# An antibody against a Caulobacter DUF2188 protein

The target is a DUF2188 domain-containing protein from Caulobacter, possibly just one domain of it. Its site spans several strands and their adjoining loops, mixing hydrophobic and charged side chains.

Target sequence: MPAASRNDVSRTVSTFPAVSLLRIEPLNGGWVLFCDRNALAQIFRSGAEAERQARRQARVLASCGFVPRLAVVDRAGNLTRVRL

The binder is an antibody Fv, numbered sequentially along each chain. Residues marked heavy or light are the binder's, and all others are the target's.

Starting design: VH: QVQLTESGPGLVAPSQSLSITCTVSGFSLTFYYIHWVRQPPGKGLEWLVVIRYDDRKNYNSALKSRLSISKDNSKSQVFLKMNSLQTDDTAMYYCAREGEDGYWGQGTTLTVSS VL: DIELTQSPATLSVTPGDSVSLSCRASQSVDFALHWYQQKSHESPRLLIKYAESLLSGIPSRFSGSGSGTDFTLSINSVETEDFGMYFCQQGNRVPLTFGGGTKLEIK

Structure prediction before any mutation:
């Protein structure tokens, strides 16, 4: 049986390349970066800094076997994909 | 282990208001979005609303005038309220956690009838 | 609102058959298309997220493909536990919307 890993959310089926969405969303006076794979939100003053961090996290996710995807979410909740 | 459990009044008269509670365990509401979705008997699914970790909300515009959502992070509860109920609001109501793992509650039935 | 049209409405098959279920969006949803299974009197069960990502615990006979407006859920060698309703759902635009479903039933 596989041991729990950082890409194993208590599931028994292993090794599927799973899409992991990174989202950049506006806040009052700033931006937040979410990763659907974990619970930590990071706050940035600029969208450019949020995007740079998102690209760093995407590389980590890829090294863990995920397929990272990046999107910007507007205030209405709509997604726009950002090419990695 | 992650669980979501809906509870509500079951039967409500038309024109009254509904309050349904989603109680969560195994995770913190400070880190996850919660959605509400309903399903009329024998029909498809209708998305109602999402509440984000920071209390921002997005509503189905067709229902926005009658819906409100709130949460209490310390009690691990999300509250859905709906005003001016009509018989076509009769449905199973689900809460679901946004994320890669697809956790849904078992649902709670609302019947709107005289 | 983005309308999702699923076809066919009903598929009648014998266990062991392979099938494909279609979901078409009225405008692009990019990769934000998800597939659910729902059996009678149960909550929806997420099978595939982001068009092609199979959730842990879902049998490998399920697969998804597509992007933009045309999406397919495939089941290779249907098993008796696979009968039920299948819904697609888009997460690209608010309001989030579901397709009308495809019923997979035993012939």
């Amino acid at each position: 049986m596989p041991a729990a890993s950082r890409n194993d959310v208590s599931r028994t089926v292993s090794t599927f390349p799973a899409v992991s969405l990174l989202r950049i969303e506006p806040l009052n006076g700033g931006w937040v970066l979410f990763c659907d794979r974990n619970a930590l939100a990071q706050i940035f003053r600029s969208g450019a800094e949020a995007e740079r961090q998102a690209r760093r996290q995407a590389r980590v996710l890829a090294s863990c076997g995920f397929v990272p995807r990046l999107a910007v979410v507007d205030r209405a909740g709509n997604l726009t994909r950002v090419r990695l | 282990q992650v669980q979501l459990t809906e509870s509500g009044p079951g039967l409500v008269a038309p024109s009254q208001s509904l309050s349904i509670t989603c109680t969560v365990s195994g995770f913190s509401l400070t880190f996850y979005y919660i959605h509400w979705v309903r399903q009329p008997p024998g029909k498809g699914l209708e998305w109602l609303v999402v509440i984000r970790y920071d209390d921002r909300k997005n509503y189905n515009s067709a229902l926005k005038s009658r819906l409100s959502i709130s949460k209490d992070n310390s009690k691990s509860q999300v509250f859905l309220k709906m005003n001016s109920l009509q018989t076509d609001d009769t449905a199973m109501y689900y809460c679901a956690r946004e994320g890669e793992d697809g956790y849904w509650g078992q649902g709670t039935t609302l019947t709107v009838s005289s | 609102d983005i309308e999702l049209t699923q076809s066919p409405a009903t598929l009648s098959v014998t266990p062991g058959d392979s099938v494909s279920l279609s979901c078409r969006a009225s405008q692009s949803v990019d990769f934000a298309l998800h597939w659910y299974q729902q059996k009678s009197h149960e909550s929806p069960r997420l099978l595939i997220k982001y068009a092609e990502s199979l959730l842990s615990g879902i049998p490998s006979r399920f697969s998804g493909s597509g992007s933009g407006t045309d999406f397919t859920l495939s089941i290779n060698s249907v098993e008796t536990e696979d009968f039920g309703m299948y819904f697609c759902q888009q997460g690209n635009r608010v309001p989030l919307t579901f397709g009308g479903g495809t019923k997979l039933e035993i012939k």

Every structure and every shift in binding here comes from computation, not experiment.

## The strands and their flanking loops

Q: Heavy R52 grazes E25 and the stretch around R75, heavy D101 has no steady contact, and light R93 packs on N78 and hydrogen-bonds to the L79 backbone. What happens with heavy R to L at position 52, heavy D to S at 101 and light R to G at 93?

A: The trio is predicted to diminish binding sharply. The mutant has no reliable pose, and the blame cannot be divided.

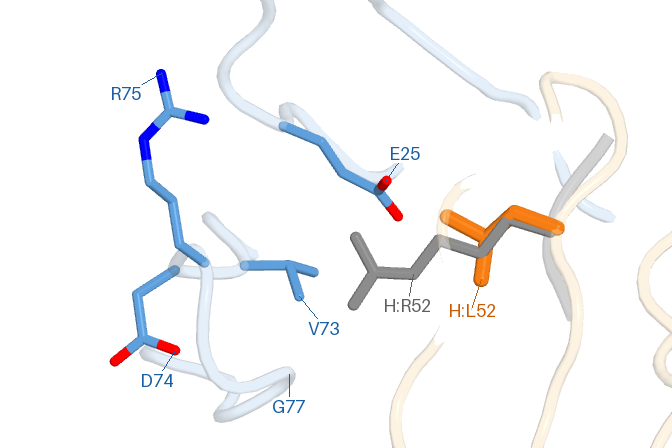
Heavy R to L at position 52 near E25 and R75, with old side chain gray, new orange and target blue. Throughout, dashed lines are the polar contacts of just the one model drawn; the text follows the consensus of the predictions, so the two can differ.

Q: Light Y50 packs on V19 and L21 and hydrogen-bonds to D36. What about Y to D at position 50?

A: This is expected to hurt badly, leaving the pose uncertain. Aspartate probably covers the hydrophobic pair poorly and repels D36.

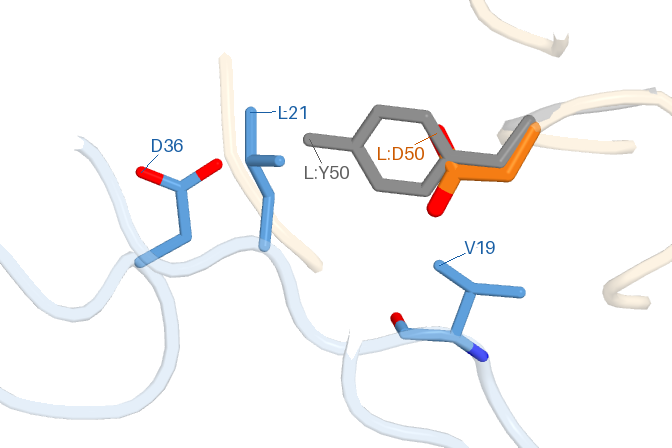
Light Y to D at position 50, with V19, L21 and D36.

Q: Light N92 shares a backbone hydrogen bond with L79. How does N to H at position 92 fare?

A: Predicted binding falls steeply, and no dependable pose emerges. A backbone bond needs no particular side chain, but the ring may fit awkwardly here.

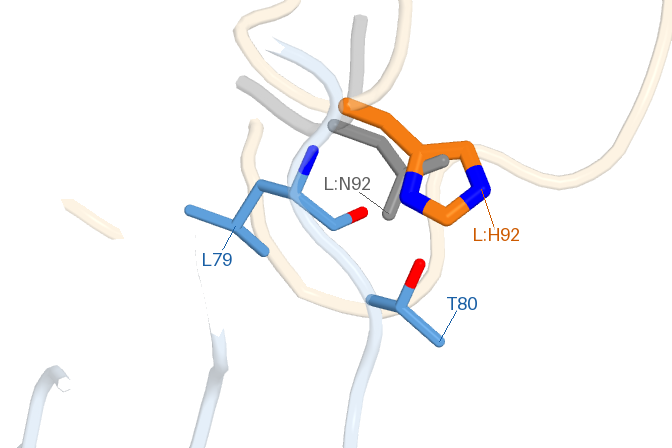
Light N to H at position 92, with L79 and T80.

Q: Light L55 has no steady contact. What does L to W at position 55 do?

A: Predicted binding stays about level. Tryptophan only brushes R37, and the starting design remains the best so far.

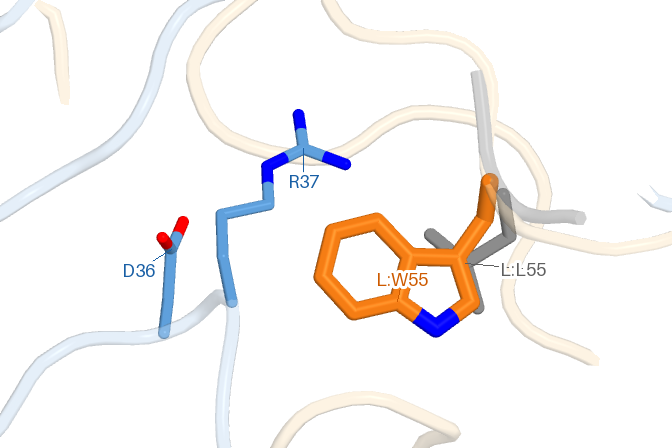
Light L to W at position 55, with D36 and R37.

Q: Heavy Y103 also lacks a steady partner. And Y to N at position 103?

A: It is expected to make little difference. Asparagine finds no partner either, and the change is not kept.

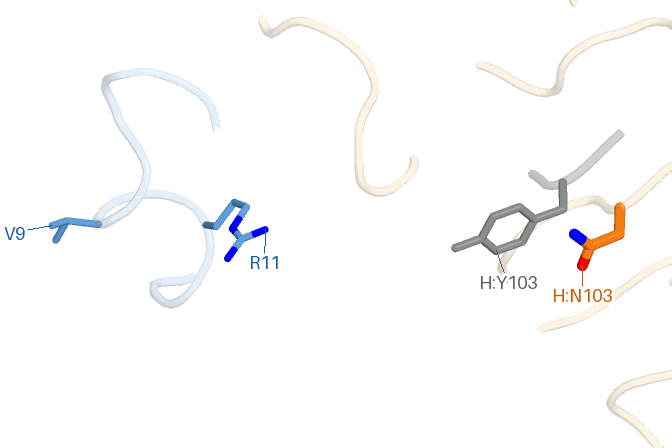
Heavy Y to N at position 103, with V9 and R11.

## The heavy loops and the charged residues

Q: Heavy F31 grazes A39, heavy R52 lies near E25, and heavy R56 sits close to the like-charged R75. What follows from heavy F to L at position 31, R to Y at 52 and R to A at 56?

A: Together they are expected to hurt greatly, and the pose becomes unreliable. Both mutants lacking heavy R52 fare poorly, hinting that its charge matters, though neither isolates it.

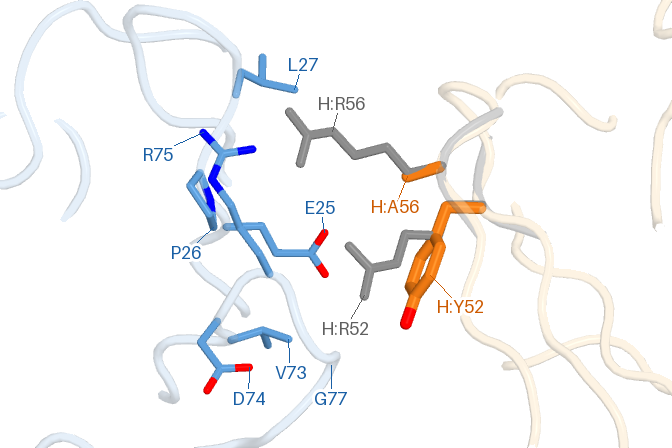
Heavy R to Y at position 52 and R to A at 56, with E25 and R75.

Q: Heavy F31 skims A39, heavy E100 packs on D36 and salt-bridges R37, and light F31 packs on L21, R69 and R81. What about heavy F to A at position 31, heavy E to D at 100 and light F to Y at 31?

A: A large loss of binding is predicted. With no trustworthy pose, the cause stays open.

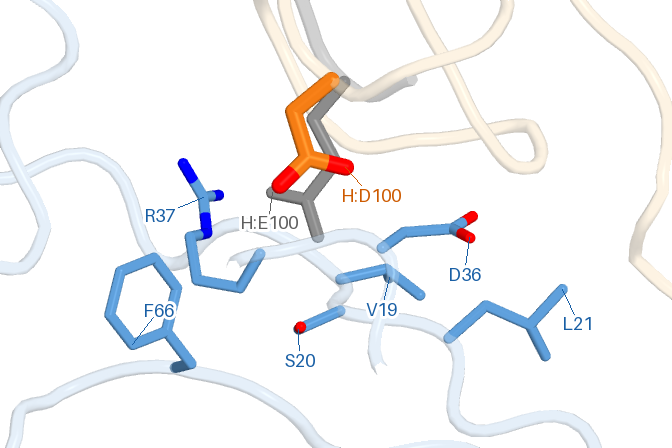
Heavy E to D at position 100, with D36 and R37.

Q: Heavy R56 faces R75, while light L54 has no steady contact. How do heavy R to I at position 56 and light L to I at 54 fare?

A: The pair is predicted to boost binding, giving a new best design so far. Heavy I56 packs on R75, while light I54 still has no partner. Heavy R52 gains a hydrogen bond to the P26 backbone, heavy Y53 gains one to E25, and heavy N58 packs on A76. Relief of charge repulsion is plausible, although neither change is tested alone.

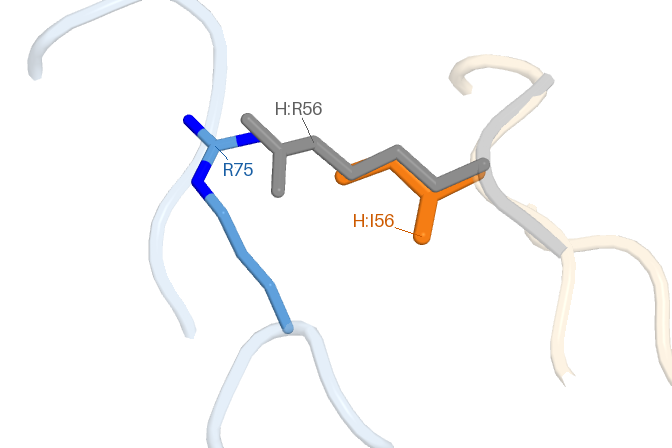
Heavy R to I at position 56, with R75.

Q: Heavy Y33 packs on E25 and hydrogen-bonds to it. What comes of Y to F at position 33?

A: It is expected to hurt severely, with no convincing pose. Only the hydroxyl is removed, so its bond to E25 is probably an anchor.

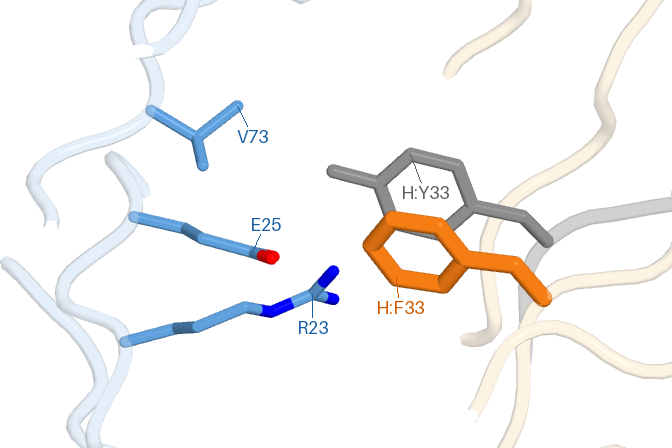
Heavy Y to F at position 33, with R23, E25 and V73.

Q: Heavy I56 rests on R75. What about I to G at position 56?

A: This is predicted to diminish binding. The R75 contact goes, as do heavy Y33's packing on E25, heavy R52's bond to P26 and heavy N58's packing on A76. Glycine is uncharged too, so isoleucine's bulk or stiffer backbone apparently contributes.

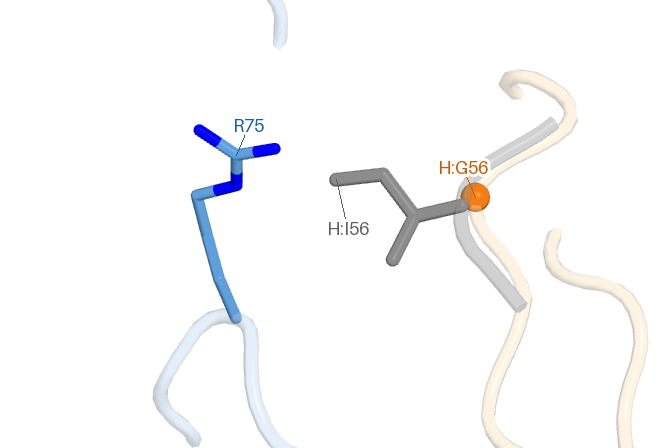
Heavy I to G at position 56, with R75.

## The light chain around V19 and L21

Q: In the best design so far, light Y50 packs on L21. What does Y to F at position 50 do?

A: Predicted binding drops a long way. Phenylalanine still packs on L21, but the pose shifts and heavy R52, I56 and N58 lose contacts. The hydroxyl seems to matter, though the local contacts do not show why.

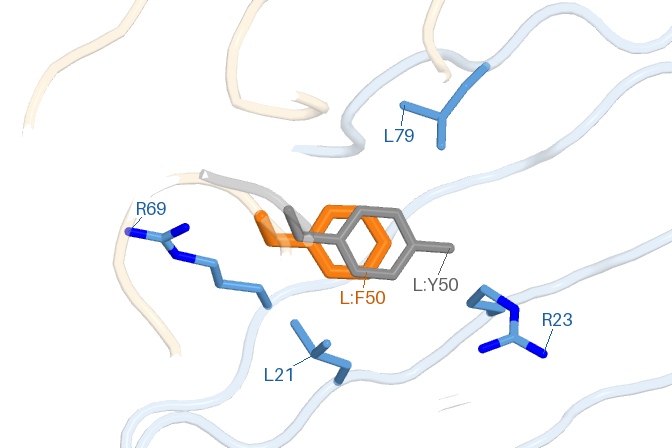
Light Y to F at position 50, with L21, R23, R69 and L79.

Q: Light D30 salt-bridges R81, and light S53 packs on V19 and hydrogen-bonds to its backbone. What happens with light D to I at position 30 and S to F at 53?

A: The pair is expected to hurt greatly, and no reliable pose remains. Neither new side chain can make those polar bonds, so either could be responsible.

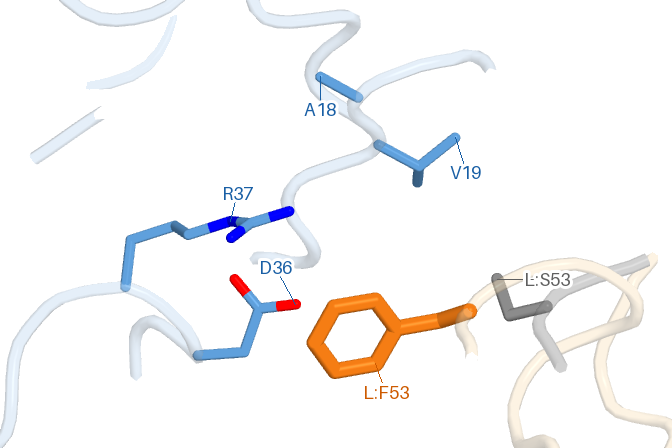
Light S to F at position 53, with A18, V19, D36 and R37.

Q: Light F31 lies against L21, R69 and R81. How about F to E at position 31?

A: It is predicted to diminish binding sharply, leaving the pose unresolved. Charge attraction to the arginines apparently cannot replace a ring covering them and L21.

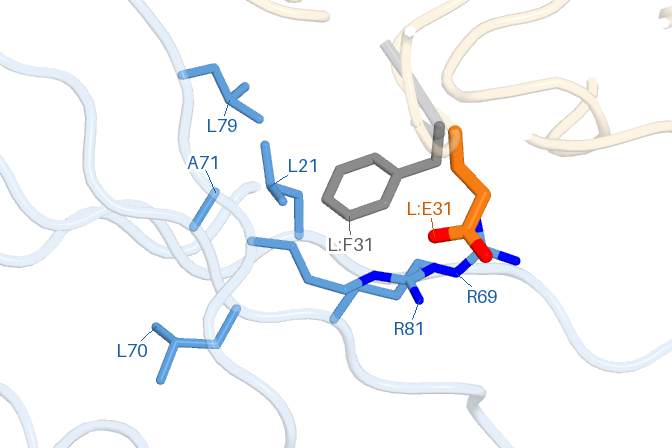
Light F to E at position 31, with L21, R69 and R81.

## Around D36, E25 and the backbone contacts

Q: Heavy E100 now packs on D36, without a steady salt bridge to R37. What follows from E to Y at position 100?

A: This is expected to help, and the mutant becomes the best design so far. Tyrosine makes no steady contact, so new bonds do not explain it. Removing an acid beside D36 may ease repulsion.

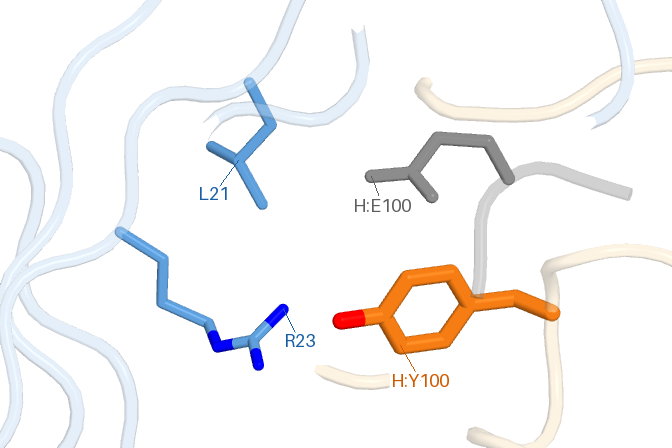
Heavy E to Y at position 100, with L21 and R23.

Q: Heavy Y33 and Y53 hydrogen-bond to E25, heavy Y53 packs on F34, and light N92 bonds to the L79 backbone. What about heavy Y to W at position 33, heavy Y to F at 53 and light N to K at 92?

A: The set is predicted to diminish binding. In a shifted pose, heavy W33 packs on E25, heavy F53 spreads over E25, L27, V32 and F34, and light K92 keeps the L79 bonds. The extra packing may not repay two lost hydrogen bonds to E25.

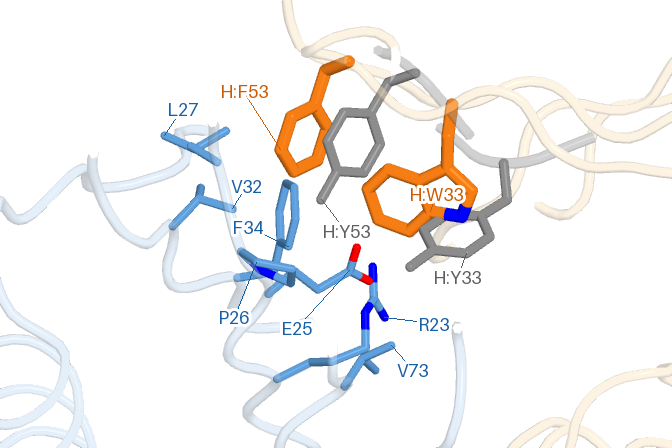
Heavy Y to W at position 33 and Y to F at 53, with E25, L27, V32 and F34.

Q: Heavy Y33 holds E25, while light S53 and N92 bond to the backbones of V19 and L79. How do heavy Y to W at position 33, light S to T at 53 and light N to K at 92 fare?

A: They are expected to hurt. The pose moves, and light K92 retains its bonds. Heavy W33 packs on E25 and V73 without hydrogen bonding, light T53 only grazes V19, and light D30 loses its salt bridge. Any of these losses could contribute.

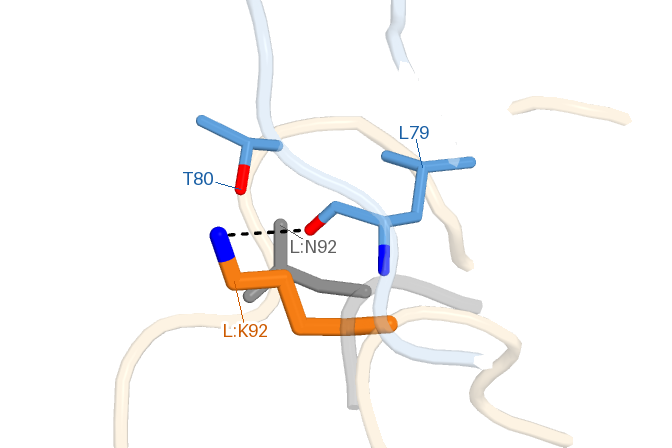
Light N to K at position 92, with L79 and T80.

Q: Light S53 bonds to the V19 backbone. What does S to T at position 53 do alone?

A: Predicted binding declines. The bond disappears, the pose shifts, and light Y50 slips off V19. Threonine's extra methyl probably crowds this spot.

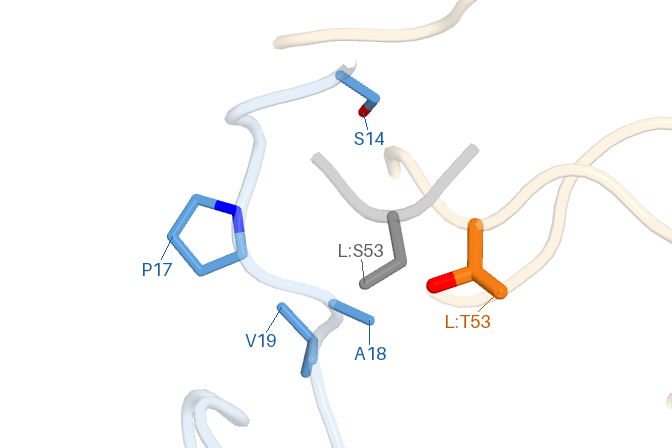
Light S to T at position 53, with P17, A18 and V19.

Q: Heavy F31 now contacts R6, heavy Y53 bonds to E25 and packs on F34, and light A32 grazes L79. What comes of heavy F to N at position 31, heavy Y to F at 53 and light A to V at 32?

A: These are predicted to boost binding, and all are kept. Heavy N31 and light V32 touch the target only lightly, while heavy F53 packs on V32 and A41. As the pose shifts, heavy R52 salt-bridges E25, heavy Y32 packs on A39, and heavy Y100 pairs its backbone with D36. These gains may outweigh packing lost on R75, A76 and R81, but no single change can be credited.

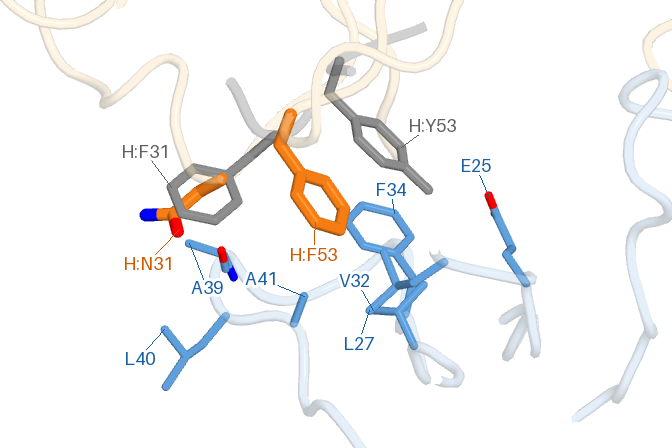
Heavy F to N at position 31 and Y to F at 53, with E25, V32, A39 and A41.

## The whole interface

That last mutant is the best overall, predicted to bind far better than the start and in a confident pose. It carries heavy N31, F53, I56 and Y100, plus light V32 and I54.

Final design: VH: QVQLTESGPGLVAPSQSLSITCTVSGFSLTNYYIHWVRQPPGKGLEWLVVIRFDDIKNYNSALKSRLSISKDNSKSQVFLKMNSLQTDDTAMYYCAREGYDGYWGQGTTLTVSS VL: DIELTQSPATLSVTPGDSVSLSCRASQSVDFVLHWYQQKSHESPRLLIKYAESILSGIPSRFSGSGSGTDFTLSINSVETEDFGMYFCQQGNRVPLTFGGGTKLEIK

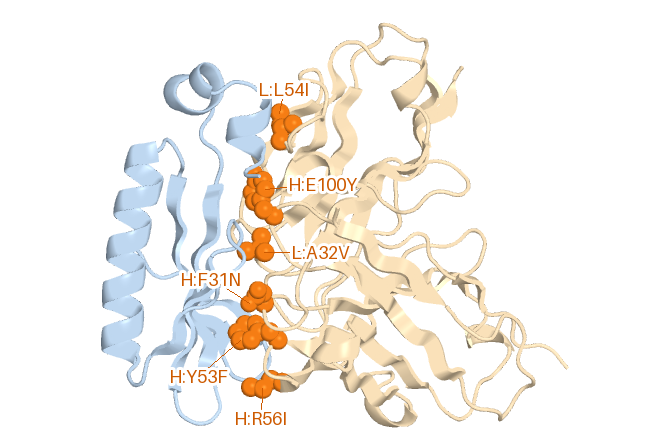
The final complex, with target pale blue, binder pale orange and changed side chains as orange spheres.

Q: What does this target want from a binder?

A: The predictions favor opposite charges facing its exposed ones: heavy R52 at E25, heavy E98 at R23 and light D30 at R81. They favor tyrosine, hydroxyl included, at heavy 33 for E25 and at light 50 for V19, L21 and D36. Aromatic rings also suit light 31 over L21, heavy 53 over V32 and A41, and heavy 100 beside D36 and R37.

Backbone bonds complete the modelled grip, with a small serine at light 53 reaching V19, heavy N58 reaching R75 and A76, and light N92 and V94 pairing with L79 and N78. Isoleucine is preferred to glycine at heavy 56. The predictions argue against like charges near R75 or D36, acids over L21, extra bulk at light 53 and histidine at light 92.